A methionine sits in a loop of our target, just after a proline, with a phenylalanine and acidic side chains close by. The target is a bacterial alpha/beta hydrolase fold-3 domain-containing protein, and facing it is a helical minibinder of 74 residues. Nothing here is measured: structures and binding effects alike are computational predictions.

Here is the target: MLAQGLKPARIAVAGDSAGGGLTVATLVAIRDAKLPLPGAGACLSPWVDLEGIGESMTTKADVDPIVQKAGLLQMAAAYLGGKAPRTPLAAPLYADLSGLPPLLILLIQVGTAETLLDDASRLAERARKAGVTVSYEPWESMIHVWHLFAPMLDEGQQAIDHIGDFVRKQAA

And here is the starting binder: MSREEALIKEARELIREVRSLIRRVRKLKSKREVNKKLFKMAWELFSNYGFTFEDIIEALKELISYIKKILEKE

Predicted complex (target, then binder):
Amino acid sequence: MLAQGLKPARIAVAGDSAGGGLTVATLVAIRDAKLPLPGAGACLSPWVDLEGIGESMTTKADVDPIVQKAGLLQMAAAYLGGKAPRTPLAAPLYADLSGLPPLLILLIQVGTAETLLDDASRLAERARKAGVTVSYEPWESMIHVWHLFAPMLDEGQQAIDHIGDFVRKQAA
Amino acid sequence: MSREEALIKEARELIREVRSLIRRVRKLKSKREVNKKLFKMAWELFSNYGFTFEDIIEALKELISYIKKILEKE
Repeated sequence: MLAQGLKPARIAVAGDSAGGGLTVATLVAIRDAKLPLPGAGACLSPWVDLEGIGESMTTKADVDPIVQKAGLLQMAAAYLGGKAPRTPLAAPLYADLSGLPPLLILLIQVGTAETLLDDASRLAERARKAGVTVSYEPWESMIHVWHLFAPMLDEGQQAIDHIGDFVRKQAA
Repeated sequence: MSREEALIKEARELIREVRSLIRRVRKLKSKREVNKKLFKMAWELFSNYGFTFEDIIEALKELISYIKKILEKE
């Protein structure tokens, strides 16, 4: 996946939903392989808890038009294939985030109308406790990966612009 | 102008109109449930693989009609 010979500080890894979890898992795997880390990671509406135990799975169920706990649990069961639901590289919320370089920074964006709100907030909390510099951006009334609506929704374009600014400012 | 180019131009104009209308709806603080339905309609538009440009135009027209009804009821 990553090209050989690229300067790591000029690389940013980003993903949304399951890809947000994959972003974290990728960073952990690069650290464990003792390879040079990318300078930045961006997680958009990340899904990082395969048990769906975040409080927002309940408290935001009536406002989230897209993502519901039952559907996530079905996808998690298929993905895990009988493996433990807290396996760190499958459920990156439980990964050991210690020992990541101080220059690695993480942007986490999530909408407050998402059942995944607390996947994002718990990821941010764990990353900060592990010494990772985290920019956590809860966007009021936005839904799962609202970035998709940038052509017709100002907040979609604005969130994309924030990602660009984050990458330019932090990974230079 | 090819038929495909004309359809793309029409879709862009409809998207601009949707953007303007959504800005007006977003100022209606008492319309939280309306925002949920709008998001679901938009999600289906942007997440549906296999839509032709004609399908996109029809979906955009339906979205515009719905938003205008919301704004009329105020």

That methionine is the target's M152. From the binder's first helix, I15, V18, R19 and I22 gather around it, while R19 and R23 form salt bridges with target D154, and R26 with target E155. The second helix lays F39, A42, W43 and F46 against target F149, and reaches target V63 with R32 and K36.

If we give this binder I15N/R19Y/F39Y, it is predicted to bind far worse. Originally, I15 rests on target P151 and M152, R19 hydrogen-bonds to the backbone of target A150 and P151, and F39 lies against target I143, F149 and L153. The variant cannot be placed reliably. Adding polar groups to greasy contacts may be costly, but we cannot divide the blame.

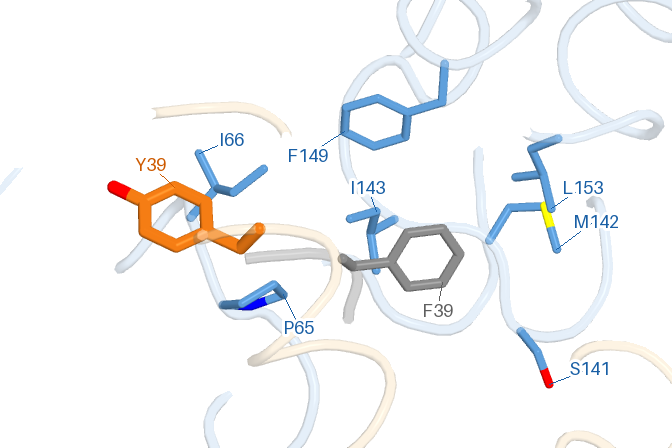
F39Y, with the old side chain gray, the new one orange, and target residues including I143, F149 and L153 blue. These views use one predicted model apiece and draw its polar contacts as dashes; the discussion ignores those that don't recur across predictions.

For the N35R variant, predicted affinity falls steeply relative to the start. N35, on the binder's second helix, has no lasting contact with the target, and the arginine's placement is uncertain, so the contacts leave this loss unexplained.

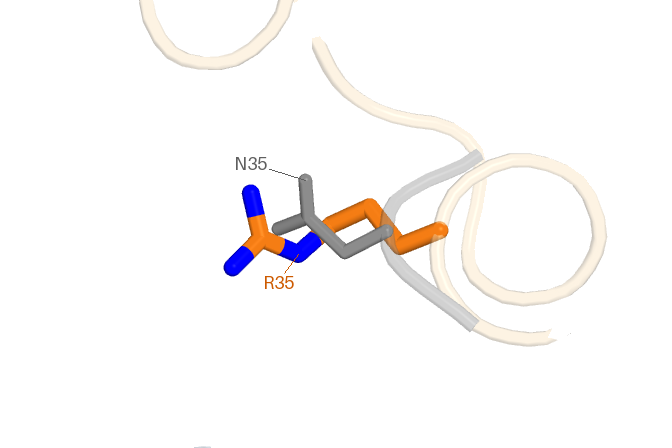
N35R, with no target residue near enough to draw.

The mutation F46M seems not to matter for predicted binding. The phenylalanine touches target F149, P151 and M152; methionine keeps F149 and P151 but lets go of M152. A flexible hydrophobic chain can apparently stand in for the ring. With nothing gained, we keep the starting design.

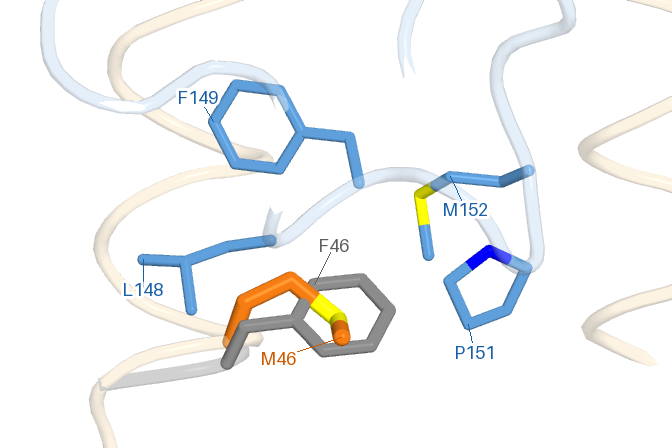
F46M beside target L148, F149, P151 and M152.

With R32W/F39I/W43V, the direction of computed binding is sharply downward. All these mutations fall on the second helix, where R32 meets target V63, F39 covers its hydrophobic patch, and W43 spans target I66, H144, L148 and F149. No dependable complex emerges. Short, branched side chains plausibly cannot fill the space the rings leave, though the tryptophan at 32 could also contribute.

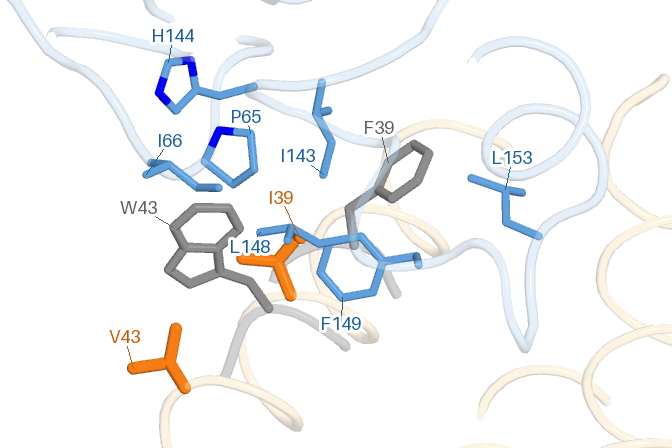
F39I and W43V among target residues including I66, I143, H144 and F149.

In simulations of the complex, I15M/R19S/L45I is predicted to bind less favorably than the starting design. It changes I15 and R19, both against the target's P151 and M152, and L45, which only grazes M152. Serine lacks arginine's reach and charge, which may matter, but the new contacts are uncertain and no mutation is isolated.

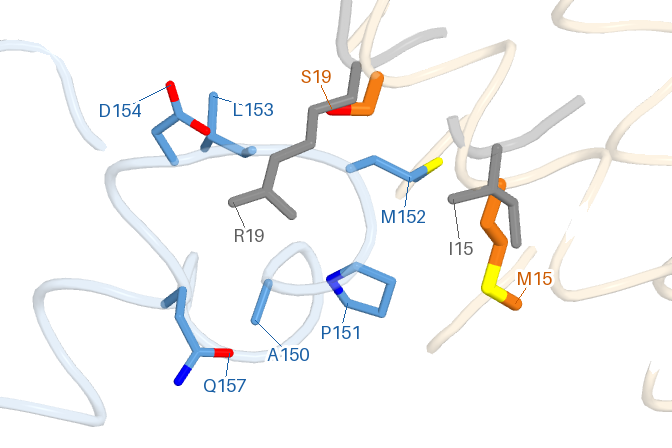
R19S and I15M near target P151, M152 and D154.

Give the binder F39Y alone, and it is predicted to bind worse. Tyrosine adds just a hydroxyl to the ring lying on target I143, F149 and L153, yet the binding arrangement becomes unclear. Presumably this nonpolar patch accommodates a hydroxyl poorly. The loss is smaller than with I15N/R19Y/F39Y, suggesting that the other mutations there added harm.

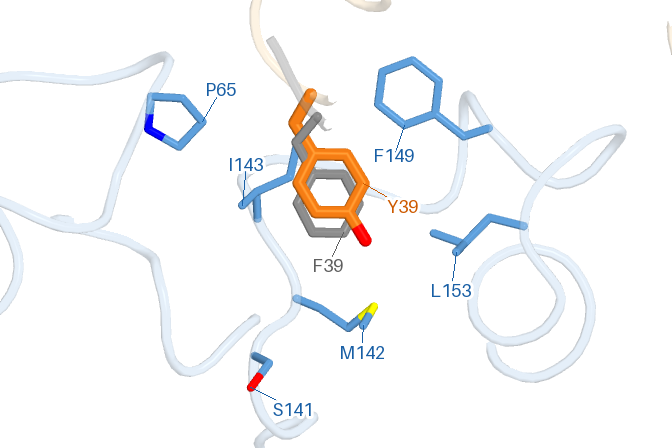
F39Y facing target M142, I143, F149 and L153.

For W43L, modelled affinity drops far below that of the start. Tryptophan's broad ring system stretches from target I66 and H144 to L148 and F149, whereas the leucine variant finds no convincing fit. Leucine is hydrophobic too, so size and flatness probably count here.

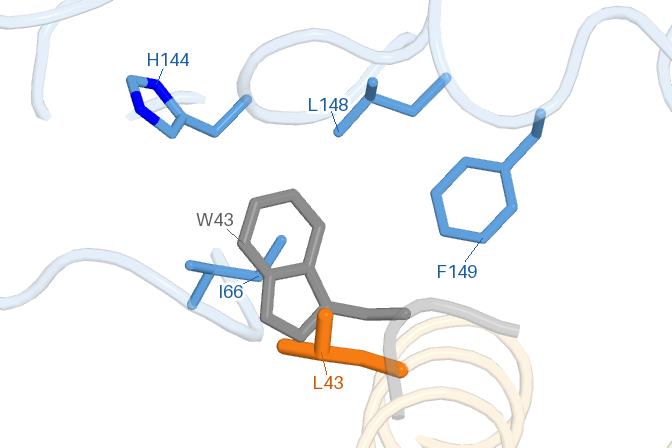
W43L with target I66, H144, L148 and F149.

Our reading of R23Y is that it seems to hurt predicted binding. This first-helix arginine pairs with the negative charge of target D154. We cannot say where the tyrosine settles, but a neutral ring cannot make that salt bridge, which is a likely reason. The start remains the best design so far.

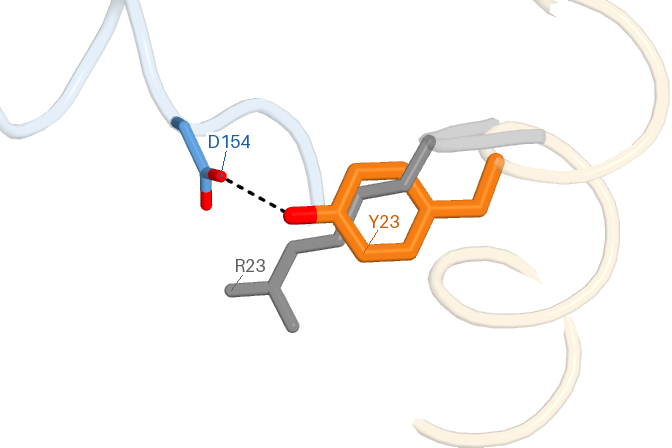
R23Y next to target D154.

With A42M, computed binding moves strongly upward. The alanine, on the second helix, touches only target F149; methionine keeps that contact and extends to target M152. Elsewhere, binder L45 now settles against M152, and binder R23 packs against target D154 as well as pairing with it. The longer, pliable side chain appears to fill nonpolar space that alanine leaves open. This becomes the best design so far, and we build on it.

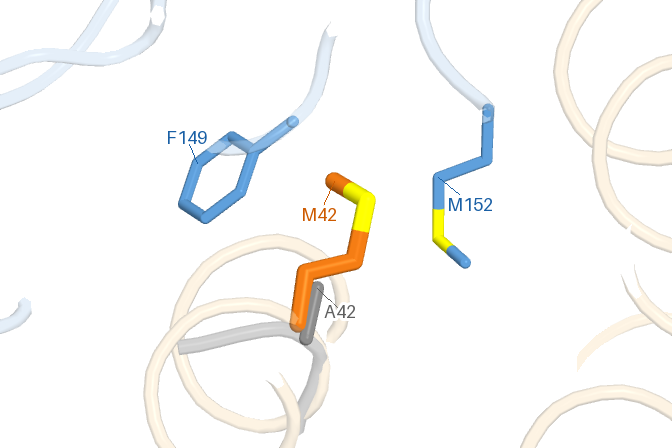
A42M with target F149 and M152.

With R32Y added, the simulated binder is predicted to bind far less favorably than the A42M design. Arginine leans on target V63; tyrosine does too and also reaches target S141, but binder L45 loses its hold on M152. That loss, or the missing positive charge, may outweigh the new contact.

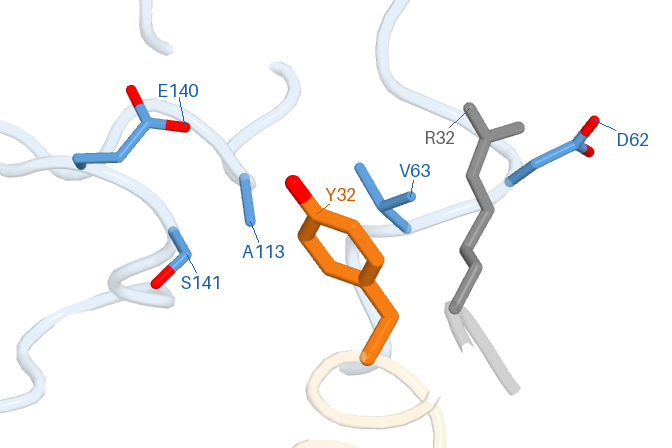
R32Y near target D62, V63, E140 and S141.

If the A42M design receives R19V, it is expected to bind far worse. Here R19 lies along target M152 and forms a salt bridge with D154. With valine there is no trustworthy arrangement to inspect, but it is short, uncharged and less comfortable in a helix, and any of these could matter.

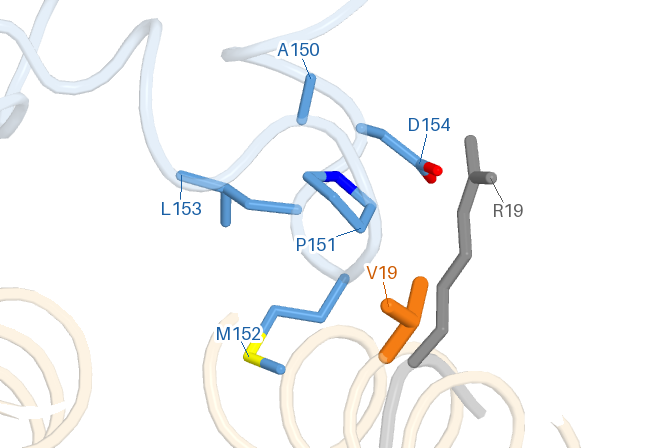
R19V, laid onto the earlier design's pose, near target P151, M152 and D154.

For R23M/F39A/K40R, expected affinity falls a long way from the best design so far. Beforehand, R23 pairs with target D154, F39 nestles among target M142, I143, F149 and L153, and K40 touches target P65. Afterwards the interface is unresolved. Removing a charge and a ring fits the earlier losses at 23 and 39, although their shares are unknown.

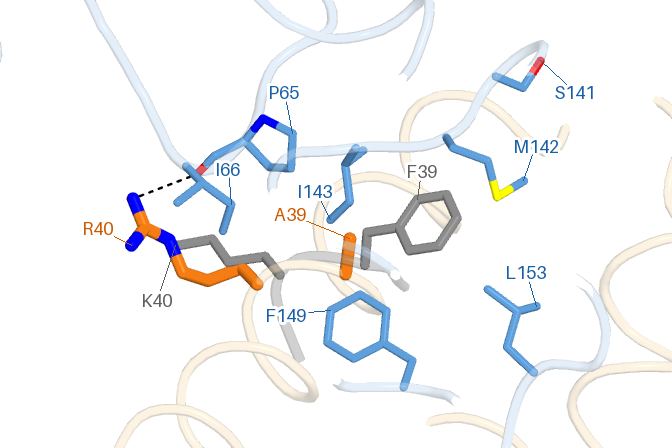
F39A and K40R near target P65, M142, I143 and F149.

The combination R19L/N35D/F39A seems to hurt predicted binding badly. It removes a charge facing target D154, puts an acid at a position with no steady contact, and strips the ring from the patch around target I143. The complex is again ill defined. F39A is a natural suspect, but we have not seen it alone.

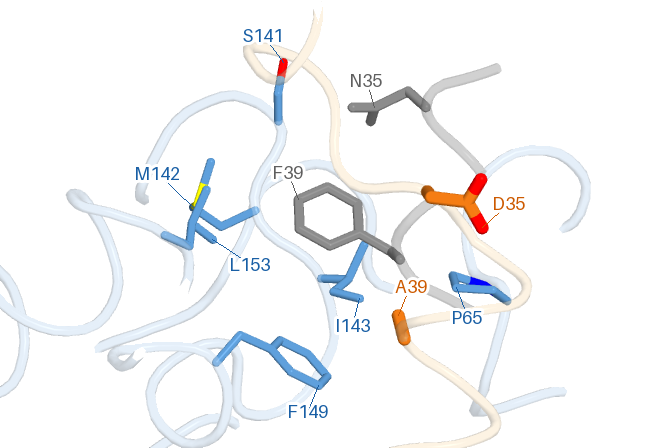
F39A and N35D near target S141, M142, I143 and L153.

For V18A/R19K/E74Q, the direction of predicted binding is upward. A18 and K19 both still touch target M152, though lysine does not retain arginine's salt bridge to D154. Position 74, at the binder's tail, makes no stable contact before or after. Meanwhile L63, on the binder's third helix, now reaches M152. Perhaps the smaller alanine makes room, but no single mutation can take the credit. We carry all three forward with A42M.

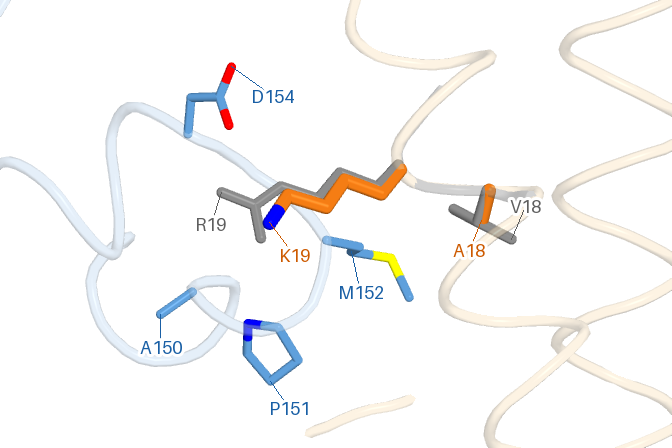
R19K and V18A beside target A150, P151, M152 and D154.

In simulations, the K61R variant is predicted to bind about as favorably as the best design so far. Neither lysine nor arginine at this third-helix position engages the target steadily, and the charge is unchanged, which probably explains the tie. We keep the lysine.

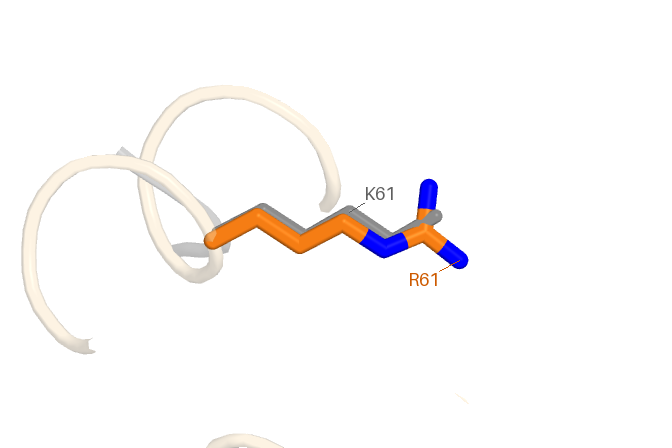
K61R, with no target residue within drawing distance.

The best design overall is therefore V18A/R19K/A42M/E74Q, with a confidently modelled interface and far better predicted binding than the start.

Its sequence is: MSREEALIKEARELIREAKSLIRRVRKLKSKREVNKKLFKMMWELFSNYGFTFEDIIEALKELISYIKKILEKQ

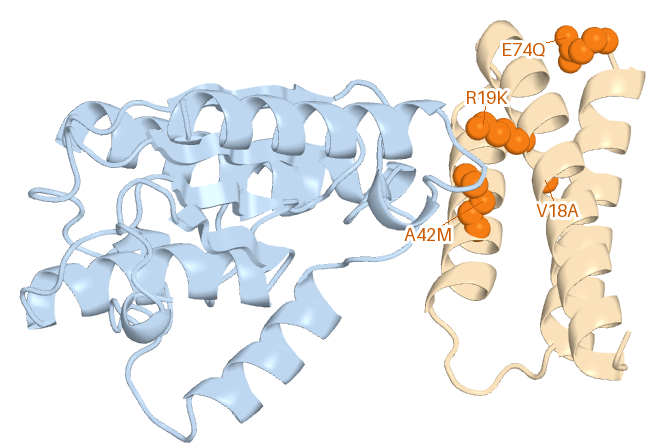
The final complex, with the target pale blue, the binder pale orange, and the side chains changed by V18A/R19K/A42M/E74Q as orange spheres.

So what does this target want? The predictions favor a close nonpolar fit around its M152 and F149. The clearest gain comes from methionine at binder position 42, touching both, while I15, A18, K19, I22, L45, F46 and L63 complete the surround of M152. They favor phenylalanine at 39 and tryptophan at 43, whereas 46 accepts methionine as well.

Around that core, they favor long, positive side chains on the binder: arginine at 23 facing target D154, arginine at 32, and lysine or arginine at 19, where the salt bridge itself appears dispensable. Binder R26 pairs with target E155, and K36 hydrogen-bonds to the backbone of target D62, though neither is tested by mutation. The predictions argue against a hydroxyl at 39, a smaller side chain at 43, tyrosine at 23 or 32, valine at 19 and arginine at 35. Shrinking 39 also looks risky, although that evidence comes only from combined mutations.